# A nanobody against an actinomycete secreted protein

Target, a secreted protein from Actinomycetes or one domain of it: MDAEIARVVQATGVAWDSMVRAFEAAGGAESSHADLAAAVHPLMVGSGVDNPGWWGQGATVAYEKQIGRRVTGQSSAGDFQVAASRTVDAKTTAGLAGDDSPAAVRDRVGAVITGDATVCLVGEPRVSDTPKRSYWRCSLEDGASLEVAVAPKNQTRVTVTLTVSDMVSAEQRETMRAVLKEILAGL

Starting nanobody: QVQLQQSGGGLVQAGGSLRLSCAASGRTLSLYNTGWFRQAPGKEREFVGGIQPLSGSTTYADSVRGRFTISRDDAKATVYLQMNSLKPEDTAVYYCATRIGLFPFTSGDRSGIWGQGTQVTVSS

Predicted structure:
Amino acid sequence: MDAEIARVVQATGVAWDSMVRAFEAAGGAESSHADLAAAVHPLMVGSGVDNPGWWGQGATVAYEKQIGRRVTGQSSAGDFQVAASRTVDAKTTAGLAGDDSPAAVRDRVGAVITGDATVCLVGEPRVSDTPKRSYWRCSLEDGASLEVAVAPKNQTRVTVTLTVSDMVSAEQRETMRAVLKEILAGL
Amino acid sequence: QVQLQQSGGGLVQAGGSLRLSCAASGRTLSLYNTGWFRQAPGKEREFVGGIQPLSGSTTYADSVRGRFTISRDDAKATVYLQMNSLKPEDTAVYYCATRIGLFPFTSGDRSGIWGQGTQVTVSS
């Protein structure tokens, strides 16, 4: 059983097969995320959990992943993302203060995030560079995606932007906004 | 980085009460999912209950619902597990765990940072 599915089943006591039947009755792969979430919502209410909307969104994401419809960064209505930025001294926060070495800062920030066990990463981070920015990207355990982007600001400073995408609710987005600000403040 | 320090616990008679504490070092604990787990001798670790970020919505395992209450004091960066009407079968090492995440903790979760554990022993 997929960890996300098991998470929903354990918390709600609703059998996954029951949730799948509700999703399929609403059209399954042919229905929007919002319609699928609405279809499973009565099961979440009936289960007695305190936050049925939260669990319904989570169940819907898990279903979409199971049927192959959902990948990180691919969502319609209800897709949420958030970003936070901080301009920092490239020498002290990201290591080398250089002529234009956002890559060195990107690597150091990535190492800070990888070393924070409260950030539950899945798989190996991936890095890339463009003329304007250096990137570090990784998936999160719950299906969201985390991106670090580092761009030059001036000769001694860079702007670090953290972005989380593919969250399932506005409440999760606002929680994550505050978390990203805490991470940036610790750089 | 968040570090967790557990306290509380000990020996108590059946029907008694204990409060466990899980303190985070200098972080805004309301931004994290926090869960309580327990492991009795010879048994697998089981989920006890959890508290969600921001809203503070709580969930509980059926075996403790109505007897245990989770609360959070943001000023002290501490999550509490209030255990009432304790039974001998509540005897276990209790753990707290915290993480950034979109879903509350449930049974089987092993991610995040974990406290060191606190022994609770309930005698008849």

The site spans a target helix carrying Thr175, Val179 and Glu182, loops around Thr118 and Asp142, and a patch around Trp54. Of the nanobody's binding loops, CDR1 meets the helix, CDR2 lies by Thr175 and Trp54, and CDR3 crosses the site. Numbering is sequential along each chain and follows no antibody scheme.

All structures and binding effects here are computed, not measured. Each step changes the best nanobody so far, called the reference, and is compared with it.

## Around the three binding loops

Q: What's the verdict on arginine 27 to isoleucine? This CDR1 arginine grazes target Glu182.

A: Unfavourable, with weaker predicted binding. Ile27 also grazes Glu182, but the pose shifts and nanobody Leu31 loses contact with that glutamate. A positive charge probably suits this acidic neighbourhood better.

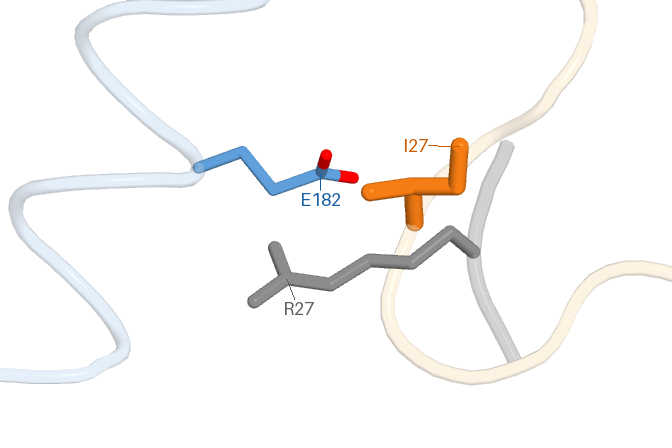
Arginine 27 to isoleucine beside Glu182, with the old side chain gray, the new one orange and target residues blue. Each close-up shows one of several predicted models, with close polar atoms joined by dashes; the text goes by what most predictions agree on, which may be fewer bonds.

Q: What's the likely effect of aspartate 109 to glutamate? This CDR3 residue sits near target Glu141, which is also negative.

A: Likely a large loss in binding. Glu109 stays near Glu141, and nanobody Pro104 loses contact with target Trp55. The longer side chain may aggravate the repulsion.

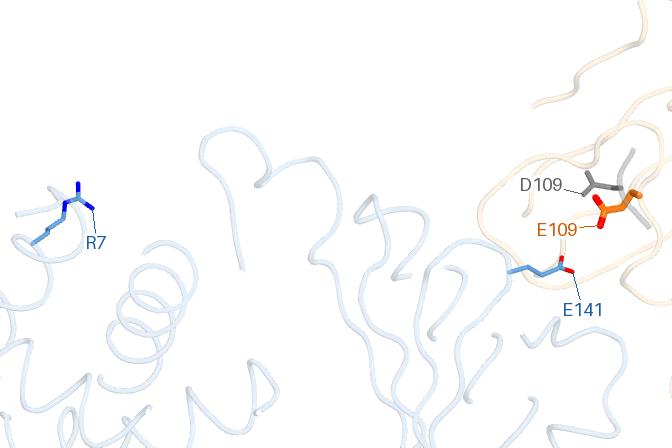
Aspartate 109 to glutamate, with target Arg7 and Glu141.

Q: What do serine 57 to asparagine, arginine 99 to histidine and leucine 102 to proline together do to affinity? Ser57 in CDR2 skims target Asp50 and Asn51. In CDR3, Arg99 forms a salt bridge with target Glu141 and rests on Thr118 and Cys120, while Leu102 touches target Asp142 and Gln172.

A: They sharply lower predicted affinity, and no reliable pose emerges. Losing the salt bridge or constraining the backbone with proline could be responsible, but the effects cannot be separated.

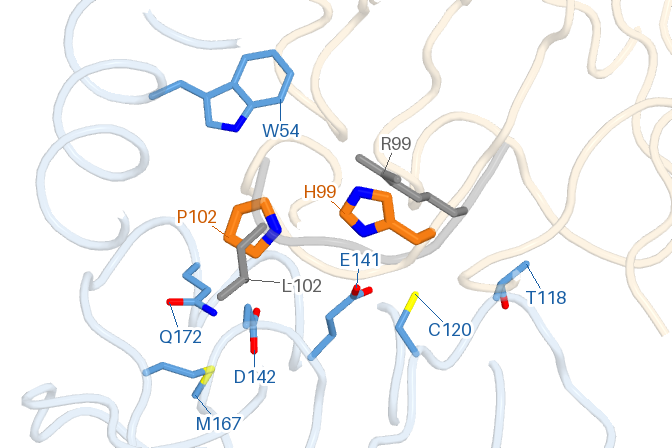
Leucine 102 to proline and arginine 99 to histidine, with target Thr118, Glu141, Asp142 and Gln172.

Q: What's the verdict on serine 57 to aspartate? The serine lightly touches target Asp50 and Asn51.

A: Neutral. Predicted binding is about the same, so serine stays. Asp57 finds no lasting partner, and the pose shifts, taking nanobody Pro104 off target Trp54 and Trp55. The contacts do not explain why this costs so little.

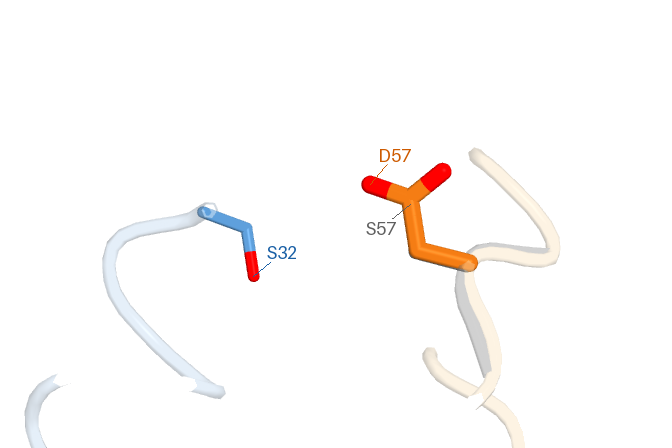
Serine 57 to aspartate with target Ser32, the old nanobody laid onto the new pose.

## CDR1 and its neighbours at the target helix

Q: What's the likely effect of leucine 31 to histidine? The leucine lies against target Ala178, Val179 and Glu182.

A: Likely a loss in binding. His31 keeps only Ala178, and CDR3 loses contacts with target Gln172 and Asp142. A polar ring probably fits this largely nonpolar patch less well.

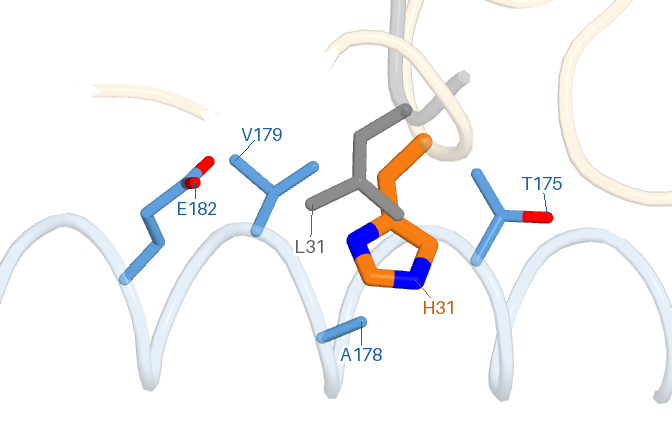
Leucine 31 to histidine, with target Thr175, Ala178, Val179 and Glu182.

Q: What does tyrosine 32 to arginine do to affinity? The tyrosine rests on target Thr118 and hydrogen-bonds to Glu182.

A: It raises predicted affinity, and this design becomes the reference. Arg32 still rests on Thr118, adds a hydrogen bond to it, and forms salt bridges with target Asp116 and Glu182. Pairing one positive group with two acids probably explains the gain.

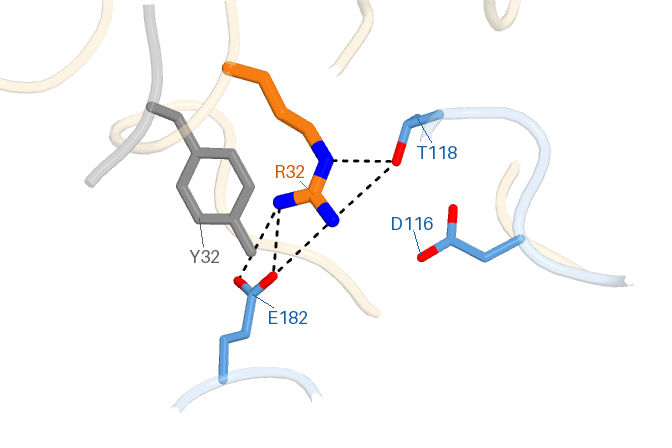
Tyrosine 32 to arginine, with target Asp116, Thr118 and Glu182.

Q: What's the verdict on combining arginine 32 to tyrosine, isoleucine 100 to leucine and serine 111 to proline? Arg32 bridges the two target acids. In CDR3, Ile100 touches target Thr118, Met176 and Val179, while Ser111 touches target Cys120 and hydrogen-bonds to Glu141.

A: Unfavourable, with much weaker predicted binding. Tyr32 lacks the salt bridges, and Pro111 has no stable contact. Leu100 keeps a backbone hydrogen bond to target Thr118 but packs against Val119, Met176 and Val179. The lost polar contacts plausibly matter, though the loss cannot be assigned to one change.

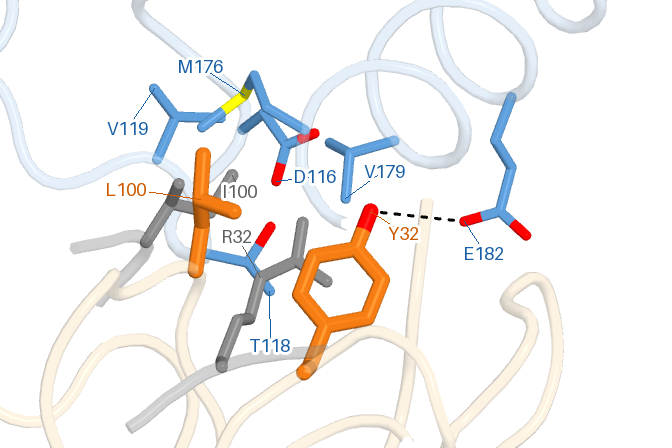
Isoleucine 100 to leucine and arginine 32 to tyrosine, with target Asp116, Thr118, Val119, Val179 and Glu182.

Q: What's the likely effect of leucine 31 to glycine? Leu31 still covers target Ala178, Val179 and Glu182.

A: Likely a large loss in binding, with no dependable pose. Glycine removes the side chain and may loosen the loop. Together with the histidine result, this suggests a need for nonpolar bulk.

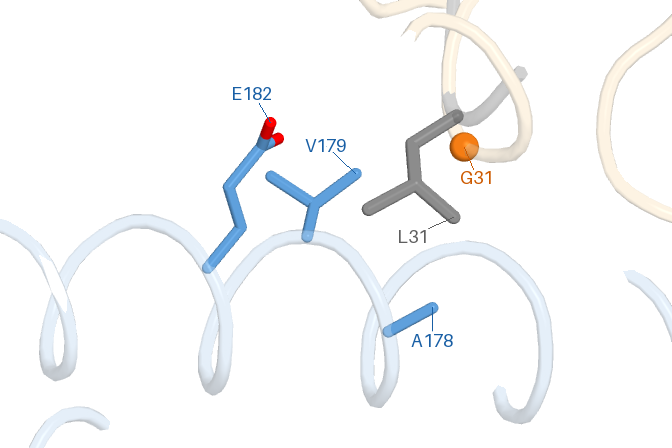
Leucine 31 to glycine, with target Ala178, Val179 and Glu182.

Q: What does arginine 32 to tryptophan do to affinity? The arginine engages target Asp116, Thr118 and Glu182.

A: It greatly lowers predicted affinity. Trp32 lies against target Thr118 and Val179 and hydrogen-bonds to Glu182, while nanobody Leu31 loses its Val179 contact. An aromatic ring apparently cannot replace the charge.

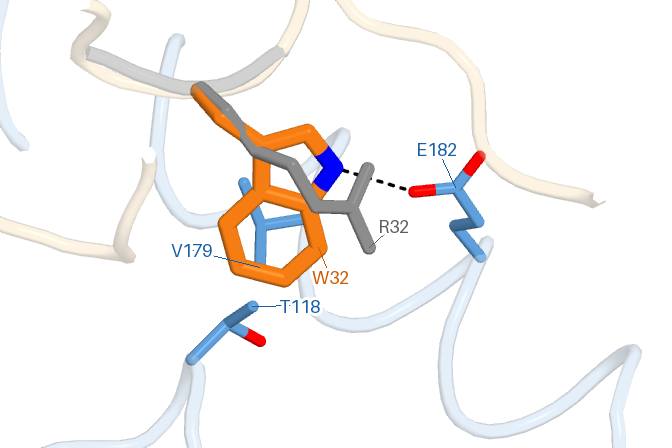
Arginine 32 to tryptophan with target Thr118, Val179 and Glu182, the old nanobody laid onto the new pose.

## CDR3, CDR1 and the target's acidic loops

Q: What's the verdict on glycine 101 to serine? This CDR3 glycine just brushes target Asp142.

A: Favourable: predicted binding improves, and Ser101 joins the reference. It too only brushes Asp142, while nanobody Gln52 and Leu102 lose contacts with target Trp54. The contacts do not explain the gain, though serine may steady the loop.

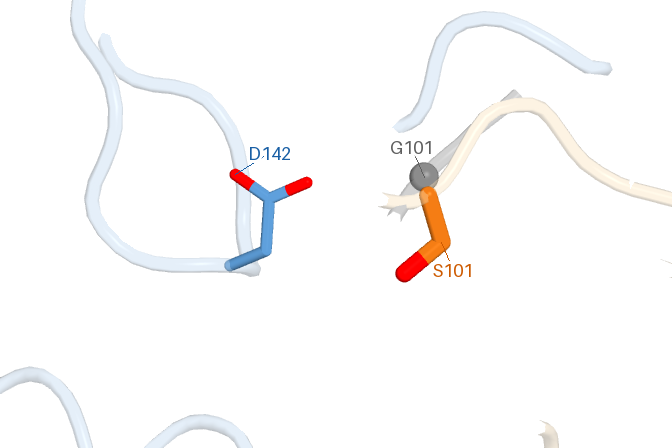
Glycine 101 to serine with target Asp142, the old nanobody laid onto the new pose.

Q: What's the likely effect of glycine 108 to serine? This CDR3 glycine has no consistent target contact.

A: Likely no real change in binding, so the reference stands. Serine finds no partner either, which may explain the tolerance.

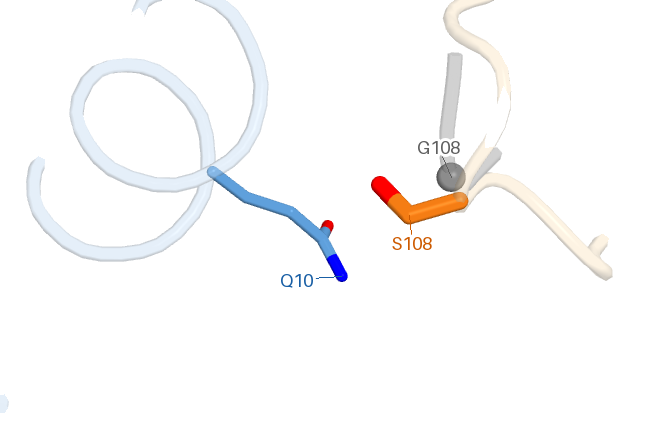
Glycine 108 to serine with target Gln10, the old nanobody laid onto the new pose.

Q: What do threonine 28 to serine, leucine 102 to histidine and glycine 108 to serine together do to affinity? Thr28 in CDR1 now grazes target Glu182, and Gly108 has no steady partner. Leu102 touches target Asp142, Met167 and Gln172, with backbone hydrogen bonds to Asp142 and Gln172.

A: They raise predicted affinity, and all three enter the reference. The Ser28 backbone hydrogen-bonds to Glu182, and Ser108 skims target Gln10. His102 keeps the backbone bond to Asp142 and nestles among target Trp54, Asp142, Val168 and Gln172, a mixed surface that may suit a polar ring. Since Ser108 alone is neutral, the other changes are likelier contributors, but neither is isolated.

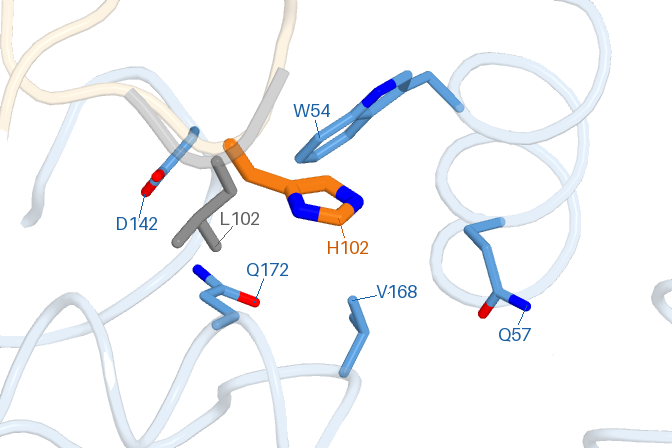
Leucine 102 to histidine with target Trp54, Asp142, Val168 and Gln172, the old nanobody laid onto the new pose.

Q: What's the verdict on arginine 32 to tyrosine alone in this reference? Arg32 still pairs with target Asp116 and Glu182 and bonds to Thr118.

A: Unfavourable, with far weaker predicted binding. Tyr32 touches Thr118 and hydrogen-bonds to Glu182, while nanobody Arg27 and Ser28 lose contacts with that glutamate. Gains elsewhere, including a hydrogen bond from nanobody His102 to target Gln172, apparently cannot offset the missing salt bridges.

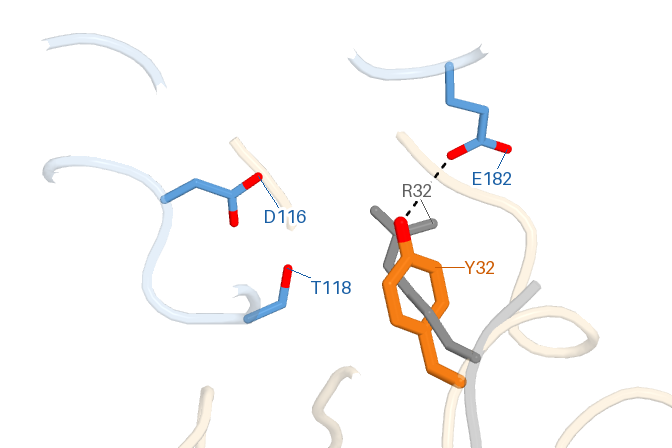
Arginine 32 to tyrosine, with target Asp116, Thr118 and Glu182.

## The base of CDR3

Q: What's the likely effect of glycine 112 to asparagine? The glycine makes glancing contact with target Ala117 and Cys120.

A: Likely a large loss in binding, and the nanobody cannot be placed reliably. There may be too little room for a side chain.

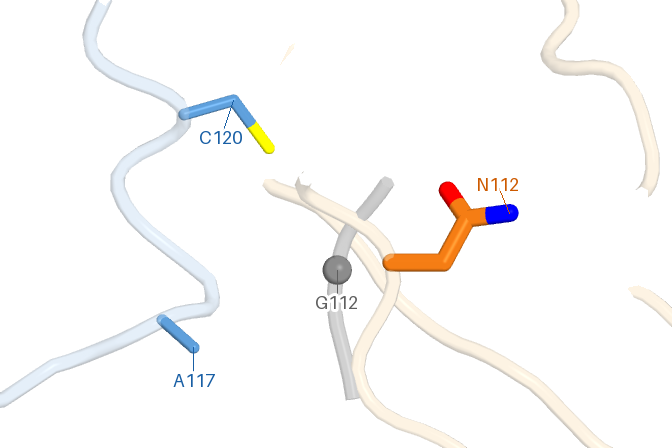
Glycine 112 to asparagine with target Ala117 and Cys120, the variant laid onto the reference pose.

Q: What does glycine 112 to valine, beside the same two target residues, do to affinity?

A: It steeply lowers predicted affinity, again without a trustworthy pose. Polar and nonpolar replacements both fare badly, suggesting a tight space or a backbone shape that needs glycine.

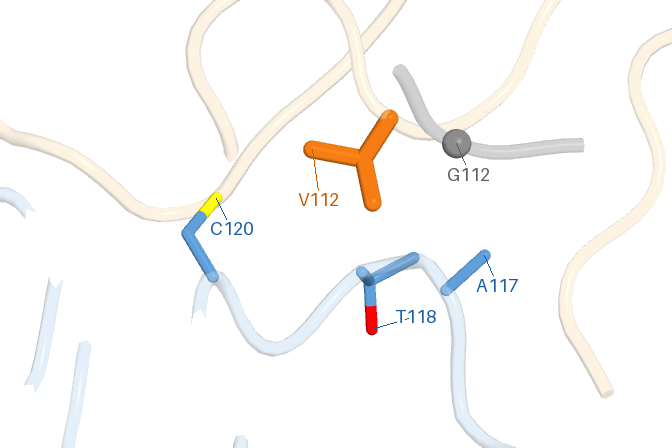
Glycine 112 to valine, with target Ala117, Thr118 and Cys120.

## The whole interface

The best design overall: QVQLQQSGGGLVQAGGSLRLSCAASGRSLSLRNTGWFRQAPGKEREFVGGIQPLSGSTTYADSVRGRFTISRDDAKATVYLQMNSLKPEDTAVYYCATRISHFPFTSSDRSGIWGQGTQVTVSS

It carries threonine 28 to serine, tyrosine 32 to arginine, glycine 101 to serine, leucine 102 to histidine and glycine 108 to serine. Its predicted binding is far better than the starting nanobody's, and its interface is modelled with confidence.

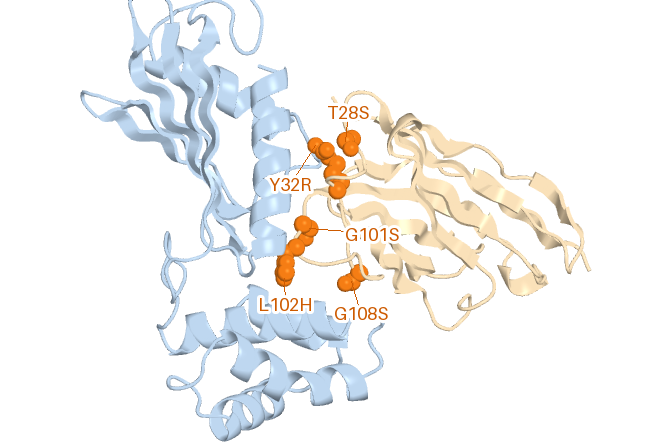
The final complex, with the target pale blue, the nanobody pale orange and the changed side chains as orange spheres.

The predictions favour positive charge facing target Asp116 and Glu182. Nanobody Arg32 is the clearest case, and Arg27 also pairs with both acids in the final model. They favour nonpolar bulk against the target helix, supplied by Leu31 and the neighbouring Ile100, whose backbone also bonds to target Thr118.

Elsewhere in CDR3, the favoured design keeps Arg99 and Ser111 as polar partners for target Glu141, and sets His102, Phe103 and Pro104 against the surface around target Trp54 and Asp142. No single change establishes their separate contributions. Serine is preferred to glycine at nanobody position 101, while 57 and 108 tolerate the small polar replacements tried alone.

The predictions argue against aromatics at nanobody position 32, isoleucine at 27, histidine or glycine at 31, a longer acid at 109, and asparagine or valine in place of Gly112.